# Reading a nanobody's interface with an iron-sulfur protein

The starting design is a 113-residue nanobody set against a cyanobacterial protein with a 2Fe-2S iron-sulfur cluster binding domain. Nothing here is measured: every structure and outcome is a computed prediction.

Target sequence: MKTYQIELLNRSQQVITVAEDQFILDGAEAVGLRLPVGCRYGACVTCAARLIVGEVAQPQAVALKPAQVALGYVLLCVAYPRADCQFEVGLESQKDLYVNPFKGSAGHLSSRIGASDGDSK

Starting nanobody: QVQLQESGGGLVQAGGSLRLSCAASGNTSGIYPRGWYRQAPGKEREFVAAIWRSGDTIYADSVKGRFTISRDNAKNTVYLQMNSLKPEDTAVYYCASSYGRYWGQGTQVTVSS

This is the structural model for those sequences.
């Protein structure tokens, strides 16, 4: 059974261990973390978080569009880890979920996803 | 830091094919996913395709079946094979890495009828 280290960057950089066949949200709840949750089956975005580093499998995440997945949105309630991950979690991680980050400015992201060159996120 | 350099853009007739390349240099650990976006004049930049370290891929609906993302890990390079090109594919194509953290300068693709 392979396990991965999941770091929650905006929760005091807490690290939890999550198995490859375990949903990340279930792993977080097992250690007492309280994160946003709704349907638990991938049809809503209440459990969404932002993946900064790493990879997941979330085939049940039907509420996410391909562009959102490519920008790192993950539905924690239906996501399995596939690498060690760093996430921003909670409602604050969802603020750009429905906003096109490129709207209104060619080549410019509204908030730079994850970082600028050498700066903190 | 990661530097991304696109190449392979140009002028092509409708129905034609073109292959874009994006070479990565610098600290190439953790550069996945790698992907392509495009921006036509007067339009918002839009997602085209992405590939993860696992080899899994995802495509925008507008390019499925016509475009293929691939890679050569030995060269730290990803490719976008664009077939059955249409005038509406005309855009500047940008490569990106690490969930949009790093971007290239862009390469122009122009599809004439």
């Amino acid at each position: 059974m392979k396990t991965y280290q999941i770091e929650l960057l905006n929760r005091s950089q807490q690290v939890i261990t999550v198995a490859e066949d375990q949903f990340i949200l279930d792993g977080a709840e097992a250690v007492g973390l309280r994160l946003p949750v709704g349907c638990r089956y991938g049809a809503c975005v209440t459990c969404a978080a932002r993946l900064i580093v790493g990879e997941v499998a979330q085939p049940q995440a039907v509420a996410l569009k391909p562009a959102q997945v490519a920008l790192g949105y993950v539905l924690l309630c239906v996501a399995y880890p596939r690498a060690d991950c760093q996430f921003e979690v909670g409602l604050e991680s969802q603020k750009d979920l429905y906003v096109n980050p490129f709207k209104g400015s060619a080549g410019h992201l509204s908030s730079r996803i994850g970082a600028s060159d050498g700066d903190s996120k | 830091q990661v530097q991304l350099q696109e190449s392979g853009g140009g002028l092509v007739q409708a129905g034609g094919s073109l292959r874009l390349s994006c070479a990565a240099s610098g600290n190439t650990s953790g550069i996945y996913p790698r992907g392509w976006y495009r921006q036509a004049p007067g339009k918002e930049r839009e997602f085209v395709a992405a590939i993860w370290r696992s080899g899994d891929t995802i495509y925008a609906d507008s390019v499925k079946g016509r475009f293929t993302i691939s890679r050569d890990n030995a060269k730290n390079t990803v490719y976008l094979q664009m077939n059955s090109l249409k005038p509406e594919d005309t855009a500047v194509y940008y490569c990106a890495s690490s969930y949009g953290r790093y971007w290239g300068q862009g390469t122009q693709v122009t599809v004439s009828s």

Residues are numbered sequentially along each chain, not by an antibody scheme.

The nanobody sits on the target using both loops and framework. Its CDR3 lays Tyr99 against the target's Leu51, Ile52, Leu71 and Gly72. In CDR2, Trp52, Ser54 and Asp56 gather around the target's Glu55, while Ile58 joins framework Phe47 on the target helix that begins at Pro66. Framework Tyr37 and Arg45 meet the target's Phe102.

Each trial alters the running best, which at first is this design.

## CDR3 and the helix-facing edge of CDR2

Once G100V is introduced in CDR3, the predicted interaction with the target stays about the same. The binder's Gly100 has no steady contact, whereas valine reaches the target's Leu71 and Phe102, and the pose shifts. The extra nonpolar contact brings no clear benefit, so glycine stays.

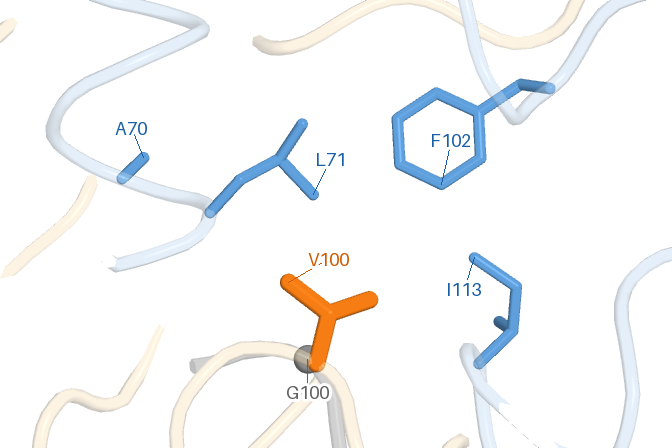
G100V near the target's Ala70, Leu71, Phe102 and Ile113, with the old side chain in gray, the new one in orange and target residues in blue. Here and below, any dashes link polar atoms that lie close in one sampled model; a bond that most other predictions lack is treated as absent in the text.

In the Y99S variant, predicted recognition of the target is far poorer than in the running best. Besides resting on its mostly nonpolar patch, the binder's Tyr99 hydrogen-bonds to the backbone of the target's Gly54. Serine keeps a hydroxyl but probably lacks the reach and surface for either job. The variant has no reliable pose and is dropped.

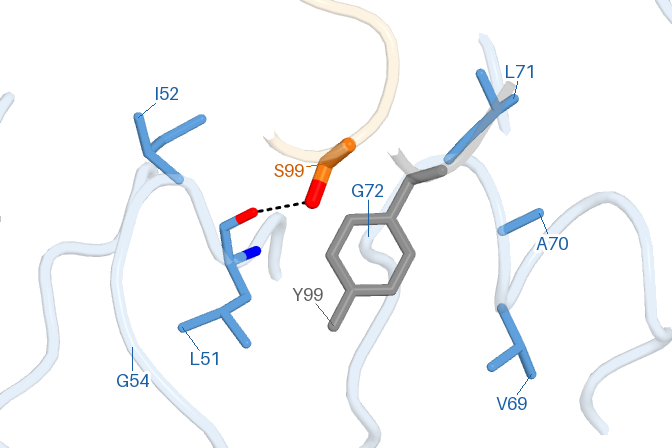
Y99S with the target's Leu51, Ile52, Gly54, Leu71 and Gly72.

When I58A is modelled in CDR2, the complex is destabilized. Isoleucine covers the target's Pro66 and Val69, but alanine reaches only Pro66. The pose shifts: the binder's Arg53 gains a salt bridge to the target's Glu55, while Trp52, Ser54 and Asp56 lose touch with it. Isoleucine stays, and its fit against the helix may help position the loop.

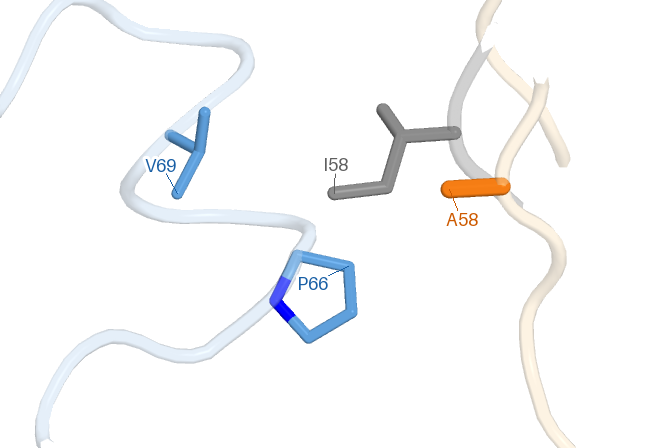
I58A beside the target's Pro66 and Val69.

Once R101Y is introduced in CDR3, the predicted interaction weakens. The binder's Arg101 has no steady partner, while tyrosine hydrogen-bonds to the target's Ser116 in a shifted pose. The contacts don't explain the decline, and arginine is retained.

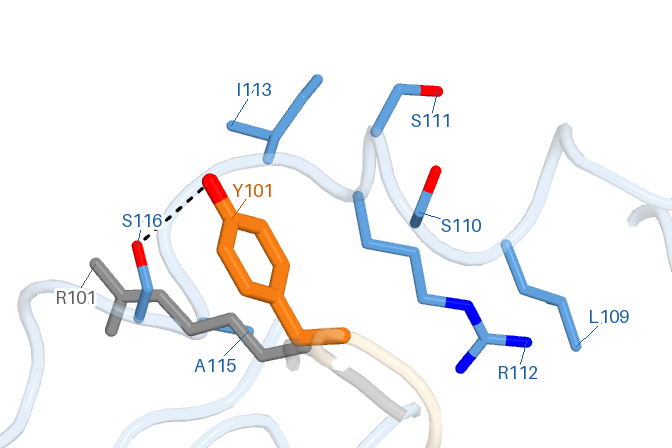
R101Y beside the target stretch from Leu109 to Ser116.

In the Y99H variant, computed recognition falls far below that of the running best. Histidine is aromatic, but shorter and more polar than tyrosine. It may neither cover the target's Leu51, Ile52 and Leu71 nor reach the Gly54 backbone. No trustworthy pose emerges, and the starting design remains the running best.

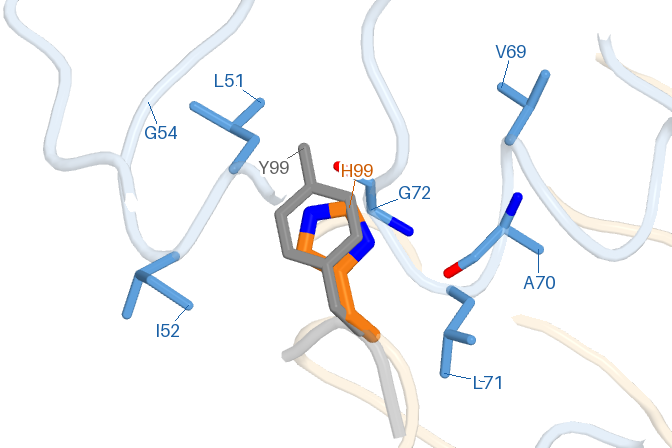
Y99H among the target's Leu51, Ile52, Gly54, Leu71 and Gly72.

## CDR2 and the target's Glu55

When R53A and D56E are modelled together in CDR2, the complex is stabilized, and this variant becomes the running best. Binder position 53 only grazes the target's Glu55, whether it is arginine or alanine. Asp56 holds a negative charge close to that glutamate, whereas Glu56 makes only glancing contact. Eased repulsion is plausible, but neither swap can be credited separately.

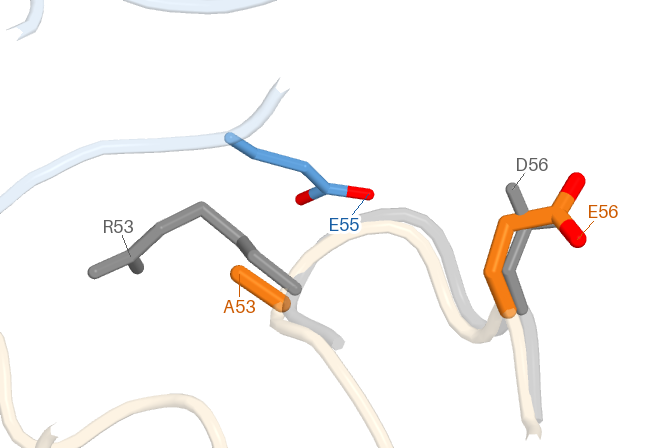
R53A and D56E next to the target's Glu55.

Once E56Q is introduced, the predicted interaction strengthens, and the swap is carried forward. Where the binder's glutamate only brushes the target's Glu55, glutamine hydrogen-bonds to it and to the backbone of the target's Val56. The side chains are nearly the same size, so the gain probably comes from trading a negative charge for an amide that can donate hydrogen bonds.

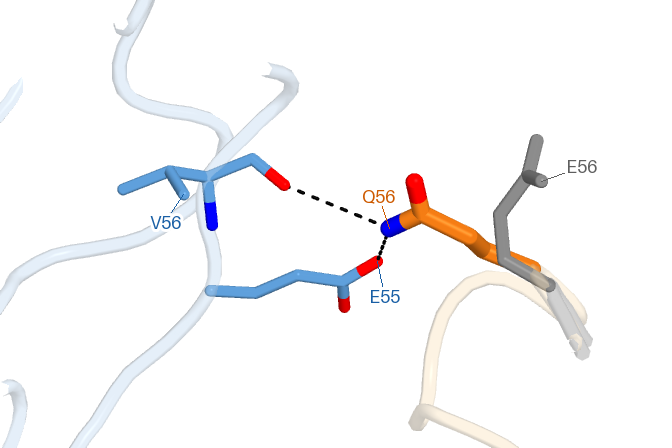
E56Q with the target's Glu55 and Val56.

In the S54D variant, predicted recognition is far poorer than in the running best. The binder's Ser54 hydrogen-bonds to the target's Glu55 through both backbone and side chain. Aspartate keeps no steady contact, and the binder's Gln56 loses its bond to Glu55 too. Replacing a small hydrogen-bond donor with an acid likely pushes the loop away from the glutamate, so serine stays.

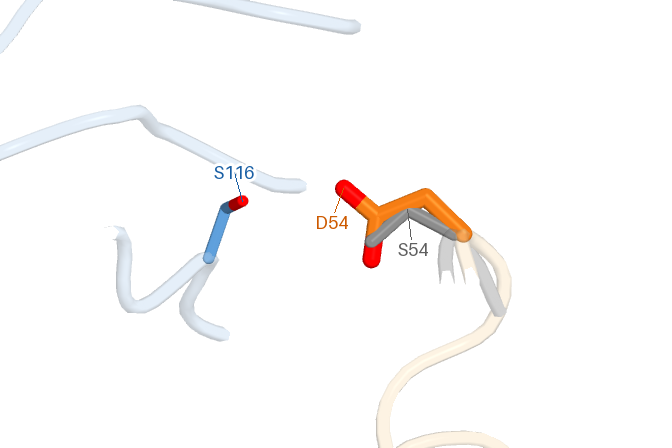
S54D with the target's Ser116, the old binder laid onto the new pose.

When S54T and Y59E are modelled together in CDR2, the complex is greatly destabilized, and neither is kept. Threonine preserves serine's bonds to the target's Glu55 and also presses against it. Binder position 59 only skims the target's Pro66, before and after. As the pose shifts, the binder's Ala53 gains a backbone bond to Glu55 and Gln56 loses its bond there. Threonine's extra methyl might crowd the site, but the added acid could also be responsible.

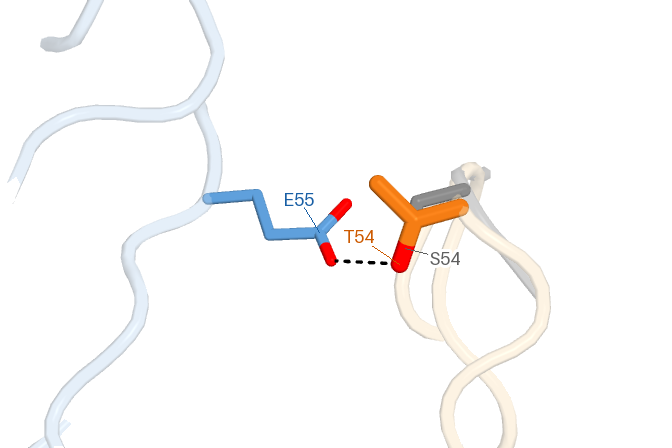
S54T beside the target's Glu55.

## CDR1 and CDR3

Once P33F is introduced in CDR1, the predicted interaction strengthens, making this the running best. Proline hardly reaches the target's Ala70, while phenylalanine rests against it. The binder's neighbouring Tyr32 also gains contact with the target's Val53, Gly54 and Glu55. The larger ring may fill space over the helix, and removing proline may let the loop settle closer.

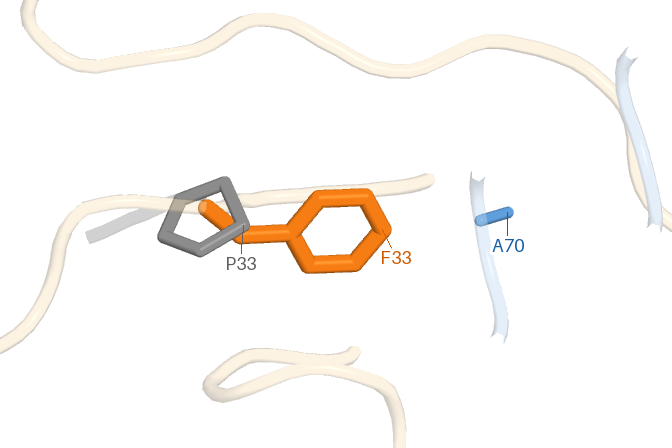
P33F next to the target's Ala70.

In the Y99D variant, computed recognition is far poorer than in the running best. The swap replaces the binder ring covering the target's Leu51, Ile52 and Leu71 with a short, charged group that is costly to bury and unsuited to bonding with a backbone carbonyl. That likely explains the decline, though the pose is too uncertain to inspect. Tyrosine stays.

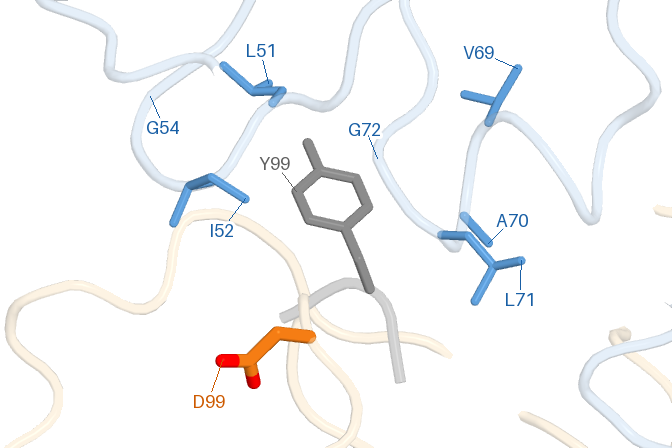
Y99D among the target's Leu51, Ile52, Gly54, Leu71 and Gly72.

When Y32I is modelled in CDR1, the complex is destabilized. The binder's Tyr32 spans the target's Val53, Gly54, Glu55 and Ala83, while isoleucine keeps only Gly54 and Glu55. Farther off, framework Glu44 loses its hydrogen bond to the target's Asn100. A broad ring seems to cover this surface better than a shorter, branched chain, and the swap is dropped.

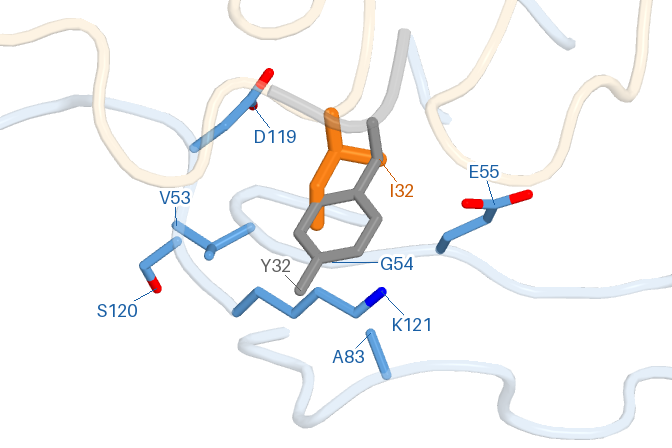
Y32I with the target's Val53, Gly54, Glu55 and Ala83.

Once Y99K and R101H are introduced together in CDR3, the predicted interaction weakens sharply, and both are discarded. Lysine puts a flexible, charged chain in place of the tyrosine ring. Histidine replaces an arginine that only brushes the target's Ile52, Leu109 and Ile113. With no dependable pose, the new contacts are unknown. Losing Tyr99 could suffice, judging by its other replacements, but this trial cannot separate the swaps.

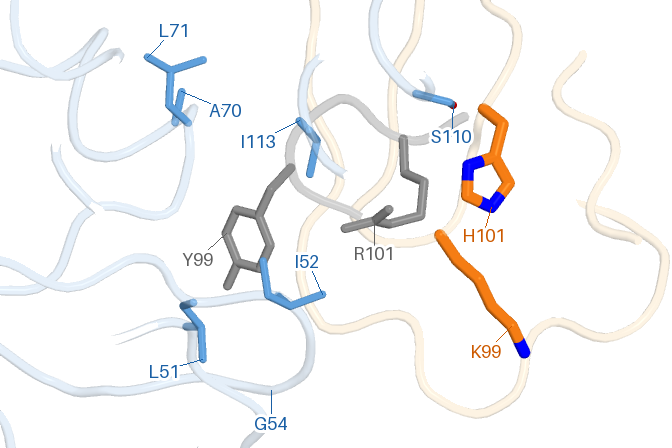
Y99K and R101H near the target's Leu51, Ile52, Leu71 and Ile113, the variant laid onto the earlier design's pose.

## Across the binding loops

In the S54P variant, predicted recognition is far poorer than in the running best. Proline has neither a hydroxyl nor a backbone NH, so it cannot donate hydrogen bonds to the target's Glu55 as the binder's serine can. It may also distort CDR2. The model finds no convincing pose, and serine stays.

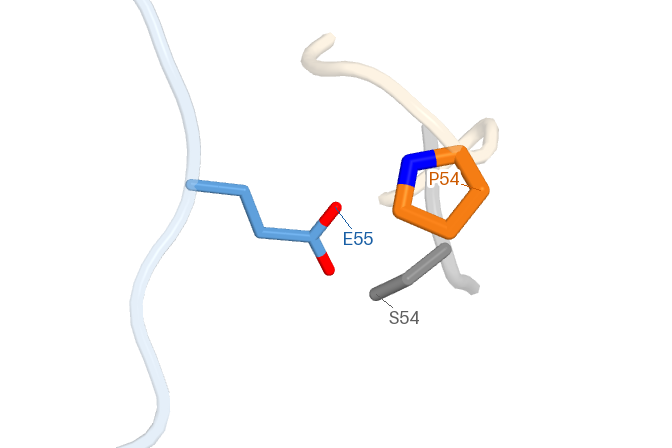
S54P next to the target's Glu55.

When I58F is modelled, the complex is greatly destabilized. In the running best, the binder's Ile58 touches the target's Pro66, Val69 and Ala70. Phenylalanine loses Ala70, although the binder's Ala53 gains a backbone bond to the target's Glu55. That modest change hardly accounts for so large a drop. Since alanine also fares worse here, the helix seems to prefer isoleucine's size and shape, and it is kept.

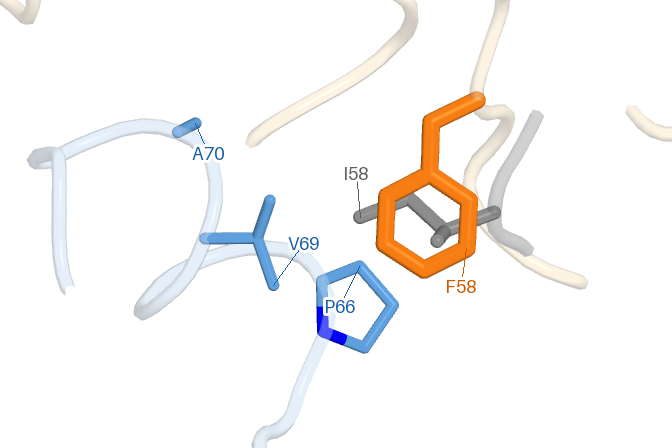
I58F against the target's Pro66, Val69 and Ala70.

Once G100V is introduced on the current running best, the predicted interaction weakens. The binder's glycine lightly touches the target's Phe102 and Leu109. Valine sits against Phe102, but framework Arg45 loses a backbone hydrogen bond to the target's Asn100. The same swap is neutral in the starting design, so its cost appears to depend on the rest of the interface. Glycine stays.

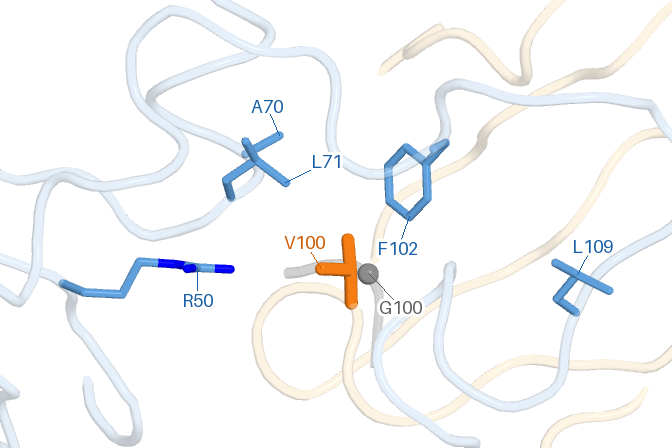
G100V near the target's Leu71, Phe102 and Leu109.

In the F33V variant, computed recognition is poorer than in the running best. Valine loses phenylalanine's steady contact with the target's Ala70. The binder's Trp52 picks up Ala70, but Tyr32 loses the target's Glu55. Both valine and proline trail phenylalanine here, which suggests that the large ring matters beyond simply removing proline. Phenylalanine is retained.

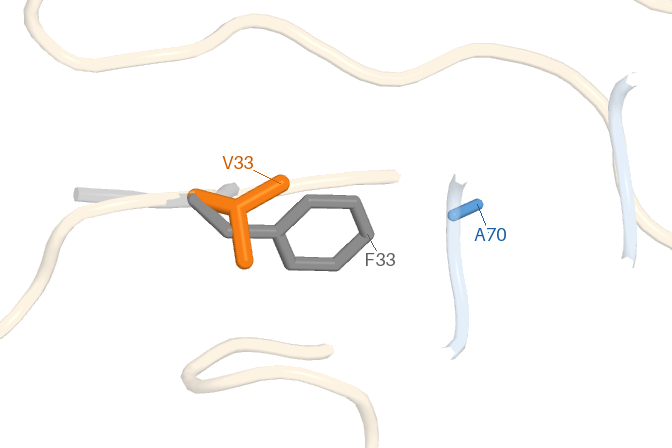
F33V beside the target's Ala70.

When R101M is modelled, the complex is essentially unaffected. The binder's arginine grazes the target's Ile52, Leu109 and Ile113, while methionine only skims the target's Asp117. Neither engages firmly, so the positive charge seems dispensable. With no clear gain, the running best stands.

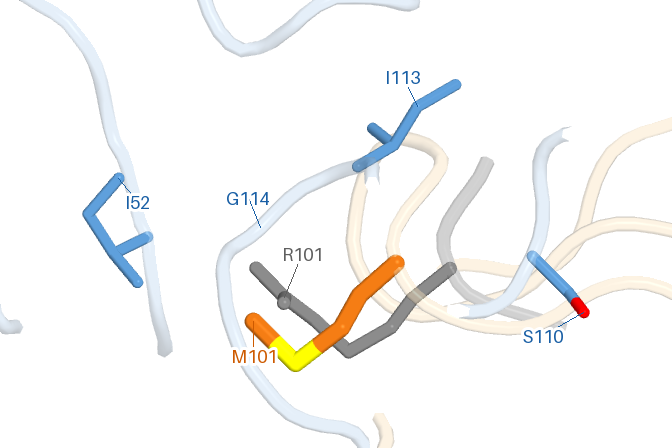
R101M near the target's Ile52, Ser110, Ile113 and Gly114.

## The whole interface

The best design overall carries P33F, R53A and D56Q, the last reached by way of glutamate. It is predicted to bind far better than the starting nanobody, and its interface is modelled with confidence.

Final nanobody: QVQLQESGGGLVQAGGSLRLSCAASGNTSGIYFRGWYRQAPGKEREFVAAIWASGQTIYADSVKGRFTISRDNAKNTVYLQMNSLKPEDTAVYYCASSYGRYWGQGTQVTVSS

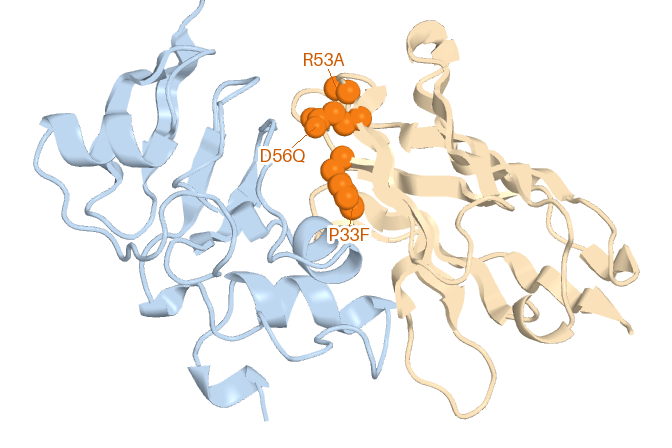
The final complex, with the target in pale blue, the binder in pale orange and side chains that differ from the start as orange spheres.

## What this target wants from a binder

The predictions favor tyrosine at binder position 99, where it combines a broad ring against the target's Leu51, Ile52 and Leu71 with a hydrogen bond to the Gly54 backbone. They also favor aromatic rings in CDR1, with Tyr32 across the target's Val53 to Glu55 and Phe33 on its Ala70. At binder position 58, a medium-sized, branched isoleucine suits the target helix.

Around the target's Glu55, the predictions favor neutral hydrogen-bond donors: serine at binder position 54 and glutamine at 56. The binder's Trp52 and Phe47 lie on the helix, Tyr37, Arg45 and Trp103 meet the target's Phe102, and Gln39 and Glu44 add hydrogen bonds nearby. These residues are never varied, so their importance is untested.

The predictions argue against acids facing the target's Glu55, proline at binder position 54, smaller or charged replacements for Tyr99, and either alanine or phenylalanine at 58. Extra bulk at binder position 100 brings no gain, and 101 tolerates methionine but fares worse with tyrosine. Throughout, a new contact is worth having only if the surrounding interface holds together.